Student: The target is an HTH rpiR-type domain-containing protein from Rhizobium: MIDISARRTAPHNYHHLNQLIASGQLDFPDQLRQVARFALANPEIVAFESSKTLATLCGVSPTSVSRFVRHVGFKDFREMKVLFQSRLREMAGPEAFSLAL

The starting design is a 76-residue minibinder: MEELRELWRIFSKRYARIIRRKKEKGVDPEVEARVRSILRELAIALASDDPELWEEAEEDGRKALKYLEENFKDFN

Here is the predicted structure of the unmutated complex.
């Protein structure tokens, strides 16, 4: 595989991924944007469902999910899943949203 | 923990059904919001190593399931 098109340092965490997308540094064709939008809005699904289920819920092919995973810089779906599980653990902490407390 | 995973399976299956219906003809937004909320709580508990979170999510999941089944046709 030619590495030139792969800016392939995966995001460090959910917030880094969100920031890359929000700033336009990470951009997507339409089908991959559907996956991005759904995943950021539904971290619980990414964390605990299969890539096939994610594809079905996004209305895209399983190949589109695989392309999204690679486009972002993850080695595979499991690496993305681990990142989203870490996000959910952050939300479990009493200080997850220091907004109300 | 085993009940927590079963509640996850129930609500994730219902959520998939809700998304499908929403694409076709819309869904009561309260049903969608409640299912999304409980899925998030269940997932946070599943990701944690905290038995108090597991127990709380299990109780909240049981209550939500009963409430939704009794009050909203779109949930079933």
């Amino acid at each position: 595989m030619i590495d030139i098109s792969a800016r392939r340092t995966a995001p460090h965490n959910y917030h880094h991924l969100n920031q890359l997308i929000a700033s336009g540094q990470l951009d997507f064709p339409d089908q991959l944007r559907q996956v991005a939008r759904f995943a950021l809005a539904n971290p619980e699904i990414v964390a605990f469902e299969s890539s096939k289920t994610l594809a079905t819920l996004c209305g895209v092919s399983p190949t589109s999910v695989s392309r999204f995973v690679r486009h972002v810089g993850f080695k595979d779906f499991r690496e993305m899943k681990v990142l989203f599980q870490s996000r959910l653990r952050e939300m479990a902490g009493p200080e997850a949203f220091s907004l109300a407390l | 923990m085993e009940e927590l995973r079963e509640l996850w399976r129930i609500f994730s299956k219902r959520y998939a059904r809700i998304i499908r219906r929403k694409k076709e003809k819309g869904v009561d937004p309260e049903v969608e919001a409640r299912v999304r909320s409980i899925l998030r709580e269940l997932a946070i508990a599943l990701a944690s190593d905290d038995p108090e979170l597991w127990e709380e999510a299990e109780e909240d999941g049981r209550k939500a399931l009963k409430y939704l089944e009794e009050n909203f046709k779109d949930f079933n």

Where do they meet?

Tutor: On a mostly helical patch of the target. From binder helix 1, W8 lies against target E44, F48 and E49, W8 and S12 hydrogen-bond to that E49, and Y15 and I19 meet target I45 and L57. Helix 2 runs past target N42, E44, F48, L88, M91 and A92, and helix 3 also reaches A92. All structures and binding effects here are computed predictions, with no experimental measurements behind them.

Student: Call the best design so far the template. How would you characterise the binding outcome of A43L in the binder?

Tutor: Predicted binding is greatly impaired. Binder A43, on helix 2, fits its methyl group against target E44, F48 and L88. With leucine, the variant has no reliable binding pose, which suggests too little room for a larger side chain, even a hydrophobic one.

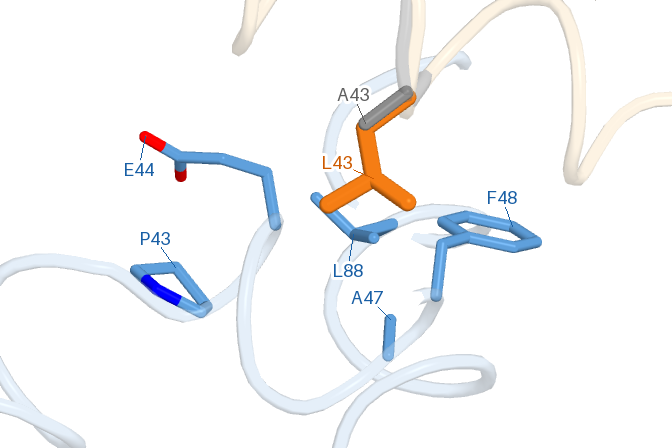
A43L overlaid on the template's pose, with the old side chain gray, the new one orange, and target residues including E44, F48 and L88 blue. The close-ups each come from a single predicted structure, whose polar contacts are dashed; the discussion ignores those that don't recur across predictions.

Student: Would R36E help or hurt the interaction?

Tutor: It is predicted to hurt badly. Binder R36, on helix 2, hydrogen-bonds to target N42, and glutamate leaves the docking uncertain. It is shorter, cannot donate a hydrogen bond as arginine does, and may be repelled by target E44.

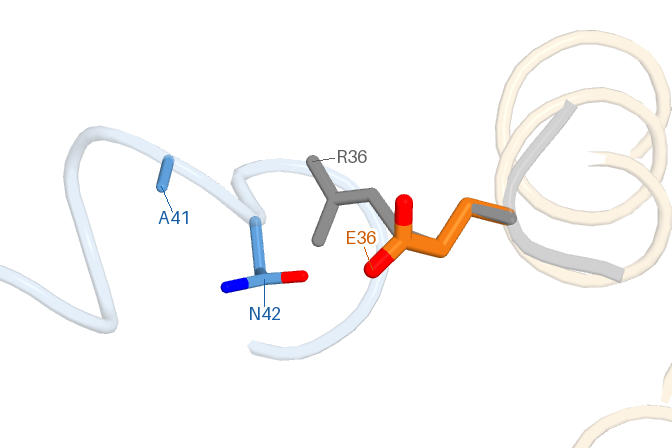
R36E overlaid on the template's pose, beside target A41 and N42.

Student: Assume A47R is introduced. Is binding predicted to drop?

Tutor: Yes, it is predicted to drop steeply. Binder A47, on helix 2, nestles against target F48 and L88. No convincing complex emerges with arginine, probably because a long, charged side chain suits this close hydrophobic contact poorly.

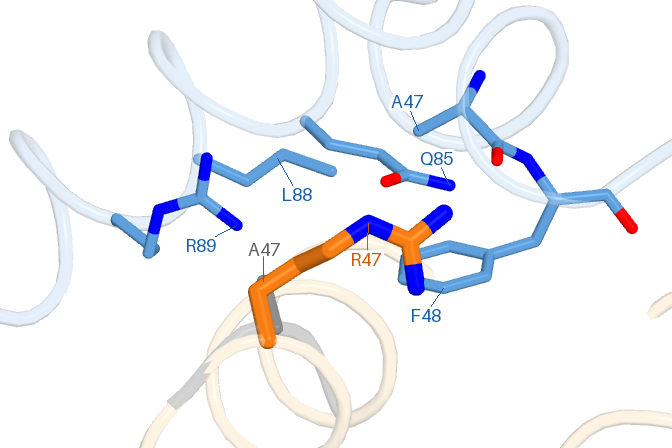
A47R overlaid on the template's pose, near target F48, Q85, L88 and R89.

Student: What does L53I do to the strength of the complex?

Tutor: It greatly weakens the modelled complex. Binder L53, on helix 3, rests on target A92, whereas the variant has no dependable placement. Isoleucine branches closer to the backbone and might disturb helix packing, but the contacts don't explain so large an effect.

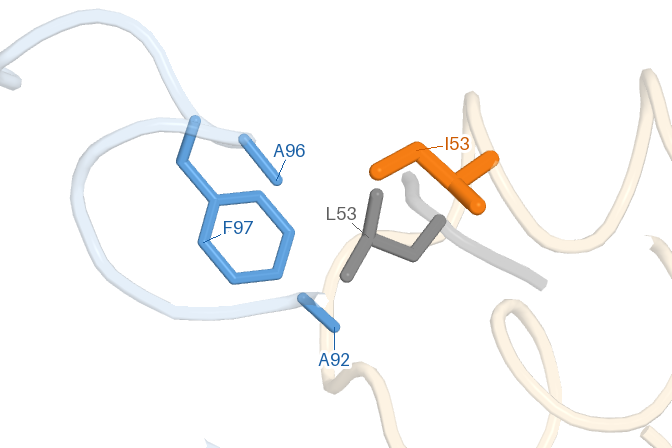
L53I with target A92, A96 and F97.

Student: Can you tell me if R40H makes this a weaker binder?

Tutor: Yes, a far weaker one is predicted. Binder R40, on helix 2, hydrogen-bonds to the backbone of target A41, forms a salt bridge with target E44, and lies against E44 and M91. Histidine gives no trustworthy pose. Being shorter and mostly neutral, it probably cannot reproduce those interactions.

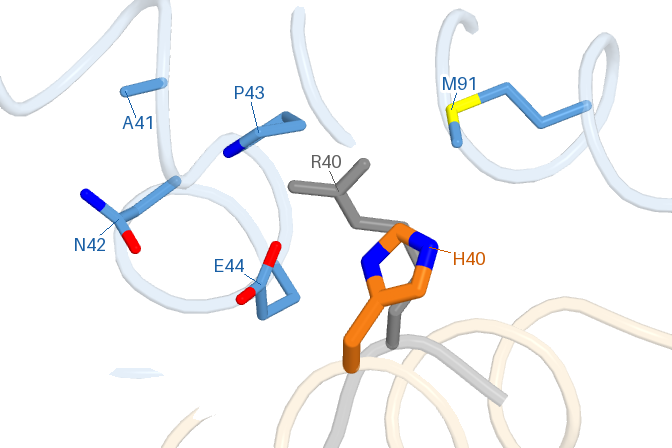
R40H with target A41, E44 and M91.

Student: Would R40Q strengthen the binder's grip?

Tutor: No, the predicted grip is much weaker, and the pose is again unresolved. Glutamine can hydrogen-bond, but it lacks arginine's reach and the charge to pair with target E44. Polarity alone seems insufficient.

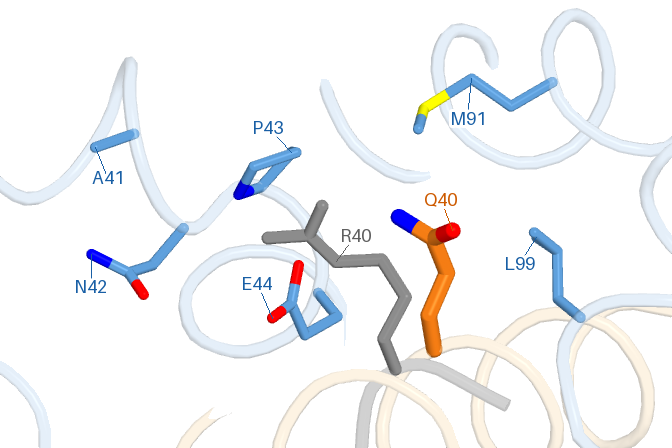
R40Q with target A41, E44, M91 and L99.

Student: Characterise the binding outcome of A43K.

Tutor: Severely impaired, by prediction. Alanine's fit against target E44, F48 and L88 gives way to no clear arrangement. Lysine could in principle pair with that glutamate, but as with leucine, bulk is the likely obstacle.

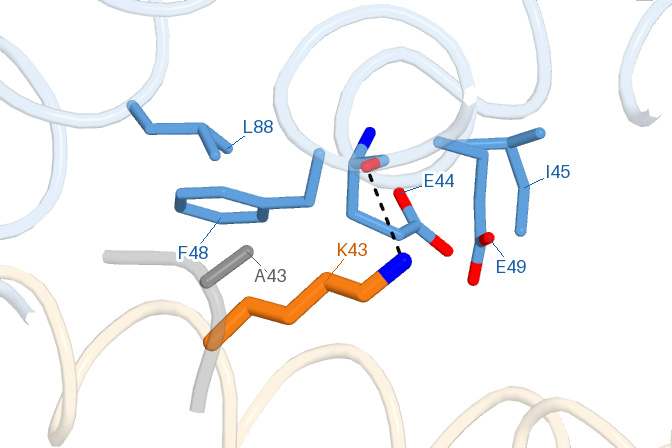
A43K with target E44, F48, E49 and L88.

Student: Would A16E together with I44N help or hurt?

Tutor: The pair is expected to hurt a great deal. Binder A16, on helix 1, only grazes target L57, while I44, on helix 2, covers target M91 and A92. The variant cannot be placed with confidence. Losing that hydrophobic cover is a plausible cause, but either mutation could be responsible.

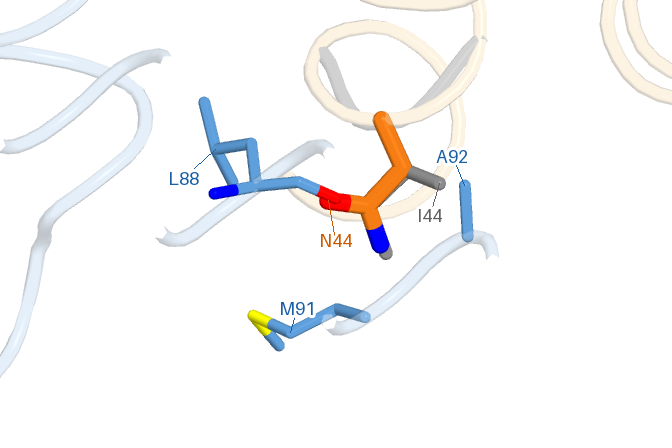
I44N overlaid on the template's pose, near target L88, M91 and A92.

Student: Assume I44V is introduced. Is binding predicted to drop?

Tutor: No, it is predicted to stay about level. Valine keeps the contacts with target M91 and A92 and also meets L88, so a smaller branched hydrophobic residue appears adequate. The template retains isoleucine.

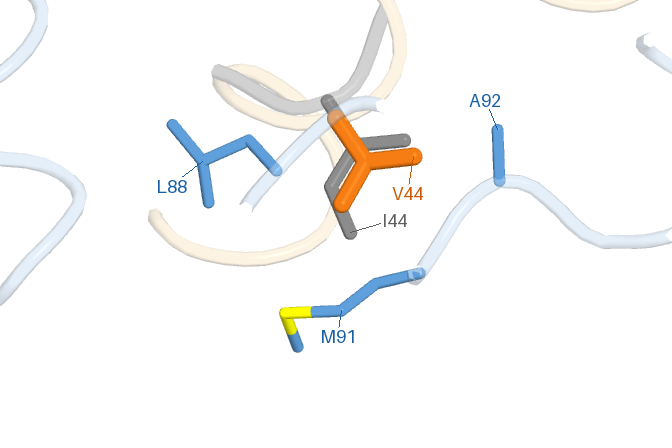
I44V with target L88, M91 and A92.

Student: What do K23Y and I44Q together do to the complex?

Tutor: They weaken it sharply in the prediction, leaving no settled pose. Binder K23, on helix 1, just brushes target T56 and G59. Glutamine at 44 puts a polar amide where isoleucine and valine both meet target M91 and A92. That resembles the variant containing I44N, though the tyrosine could also contribute.

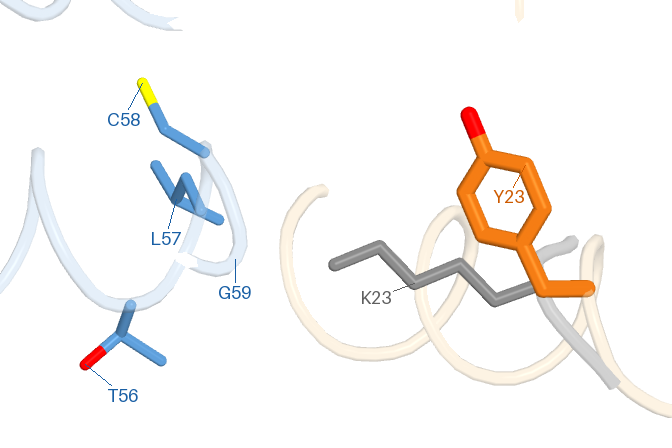
K23Y overlaid on the template's pose, near target T56, L57 and G59.

Student: Does A47P make this a weaker binder?

Tutor: Yes, a much weaker binder is expected. Alanine's contact with target F48 and L88 is replaced by uncertain docking. Proline lacks the backbone hydrogen that a helix uses for bonding, so it may distort this part of helix 2.

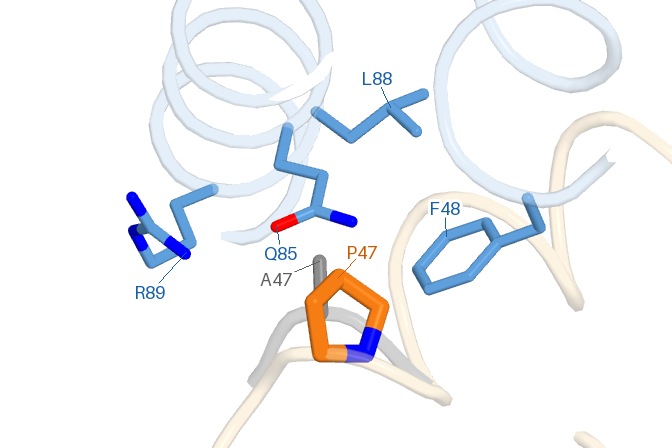
A47P overlaid on the template's pose, near target F48, L88 and R89.

Student: Would R36Y with A43K strengthen the grip?

Tutor: No, the computed grip is far weaker, with no reliable pose. The pair replaces the arginine bonded to target N42 and the alanine facing target F48. A43K is already very damaging alone, so this says little about tyrosine except that it offers no rescue.

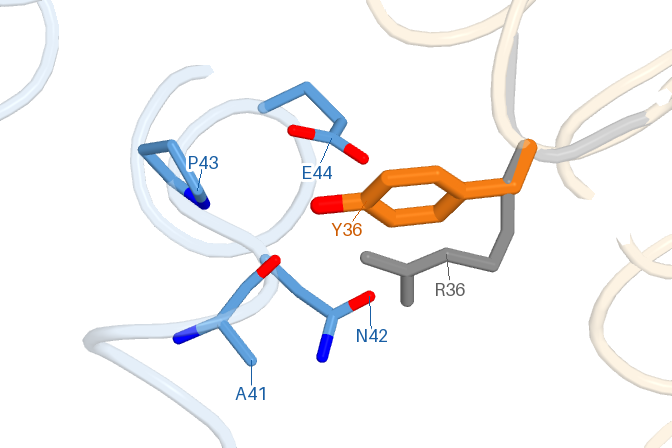
R36Y overlaid on the template's pose, near target A41, N42 and E44.

Student: How would you characterise the outcome of E56Q?

Tutor: Predicted binding improves, and this variant becomes the template. Binder position 56, on helix 3, makes no lasting target contact with either side chain, so contacts don't explain the gain. Removing a negative charge might ease the approach to a site containing target E44 and E49.

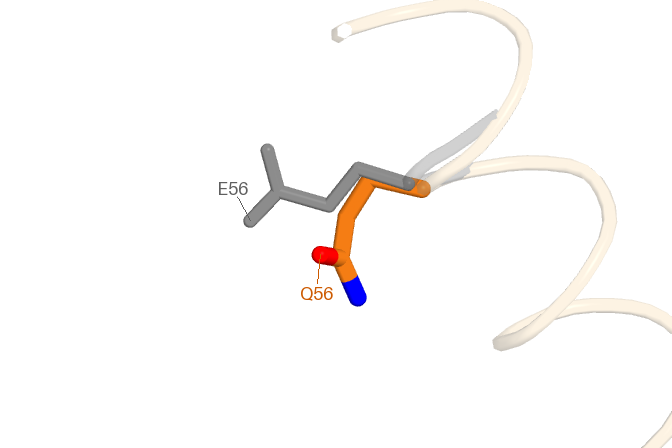
E56Q, with no target residue close enough to be drawn.

Student: Would adding A43G help or hurt?

Tutor: It is predicted to help greatly, and it joins E56Q in the template. Where alanine presses on target E44, F48 and L88, glycine only skims them. Glycine usually costs helix stability, but here removing the methyl may let helix 2 seat more comfortably. Tight space would also account for the leucine and lysine results.

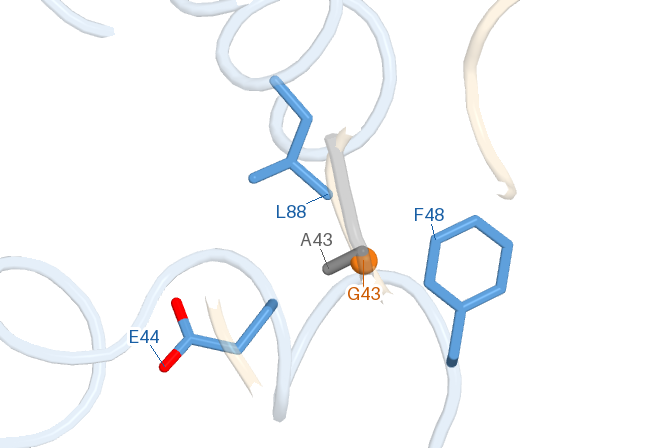
A43G with target E44, F48 and L88.

Student: Assume A16Q and S37L are added. Is binding predicted to drop?

Tutor: No, it is predicted to rise, and both enter the template. Binder A16 hardly reaches target L57, whereas the longer glutamine lies against target T53 and L57. Binder position 37, on helix 2, has no persistent target contact before or after. The glutamine's packing is a possible explanation, but neither mutation can be credited separately.

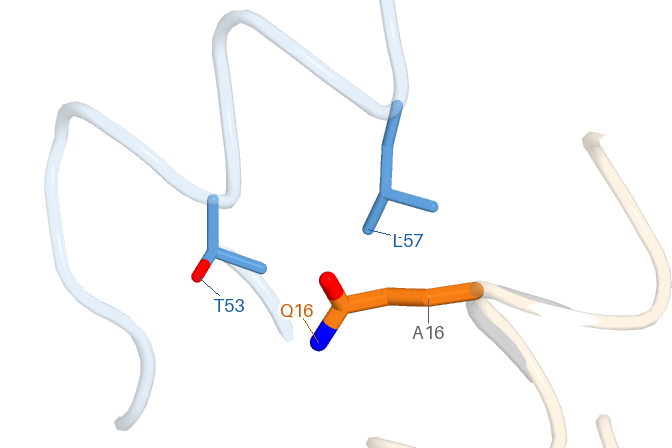
A16Q with target T53 and L57.

Student: What does R40G do to the strength of this complex?

Tutor: It weakens the predicted complex drastically. In this template, R40 bonds to the backbone of target A41, pairs with target E44, and leans on P43, E44 and M91. Glycine leaves the pose undefined, presumably because all those side-chain interactions are lost.

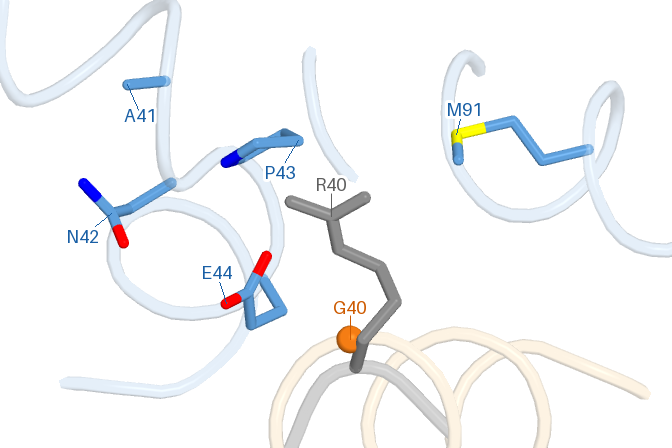
R40G with target A41, P43, E44 and M91.

Student: I wonder whether S12T makes this a weaker binder.

Tutor: Not weaker, just about equivalent in the prediction. Binder S12, on helix 1, hydrogen-bonds to target E49, while threonine rests against it instead. One contact may offset the other. The template keeps serine.

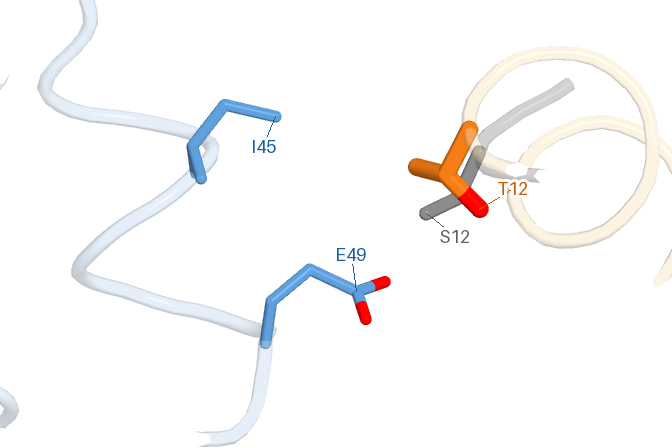
S12T with target I45 and E49.

Student: Would A33K strengthen the grip?

Tutor: No, predicted binding stays roughly where it is. Neither residue at this helix 2 position engages the target consistently, and added positive charge brings no evident benefit here. The template is unchanged.

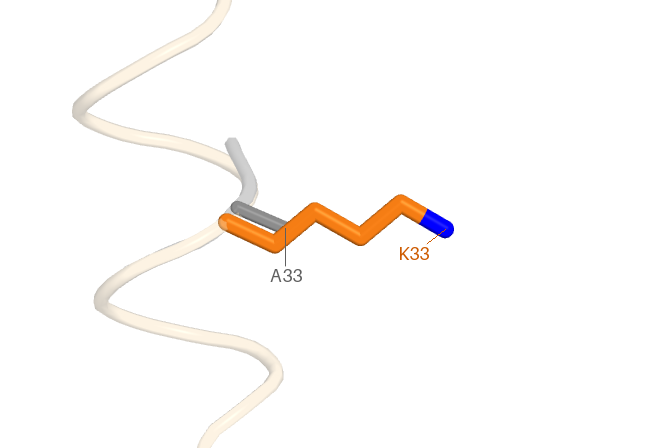
A33K, with no target residue near enough to be shown.

Student: Which design is best overall?

Tutor: The one carrying A16Q, S37L, A43G and E56Q. It is predicted to bind far better than the start, with a confidently modelled interface. Its sequence is: MEELRELWRIFSKRYQRIIRRKKEKGVDPEVEARVRLILRELGIALASDDPELWEQAEEDGRKALKYLEENFKDFN

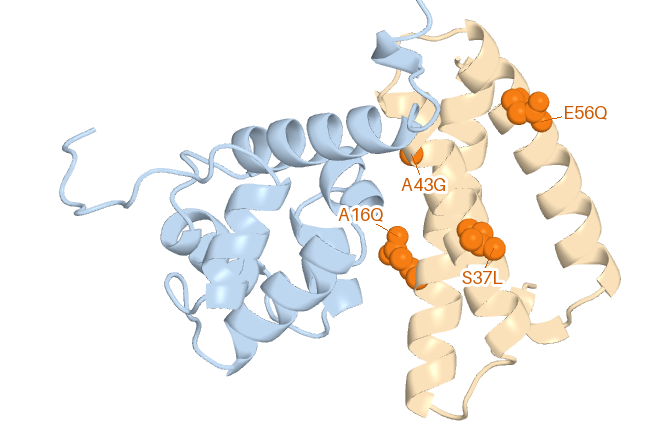
The whole final complex, with the target pale blue, the binder pale orange, and side chains that differ from the start as orange spheres.

Student: What does this target want from a binder?

Tutor: The predictions favor arginines at binder positions 36 and 40. In the final design both form salt bridges with target E44, and they hydrogen-bond to target N42 and the A41 backbone, respectively. Facing target F48 and L88, small residues fare best: glycine at 43 and alanine at 47, whose backbone also bonds to target R89. Around them, binder L46 meets target F48, and isoleucine or valine at 44 covers target M91 and A92.

On helix 1, W8 spans target E44, I45, F48 and E49, serine or threonine at 12 meets that E49, and binder Y15, Q16 and I19 gather on target L57. Away from the contacts, glutamine is favored over glutamate at binder position 56.

The predictions argue against bulk at 43, arginine or proline at 47, glutamate at 36, isoleucine at 53, and giving up R40. Polar amides at 44 also look unfavorable, although they appear only alongside other mutations.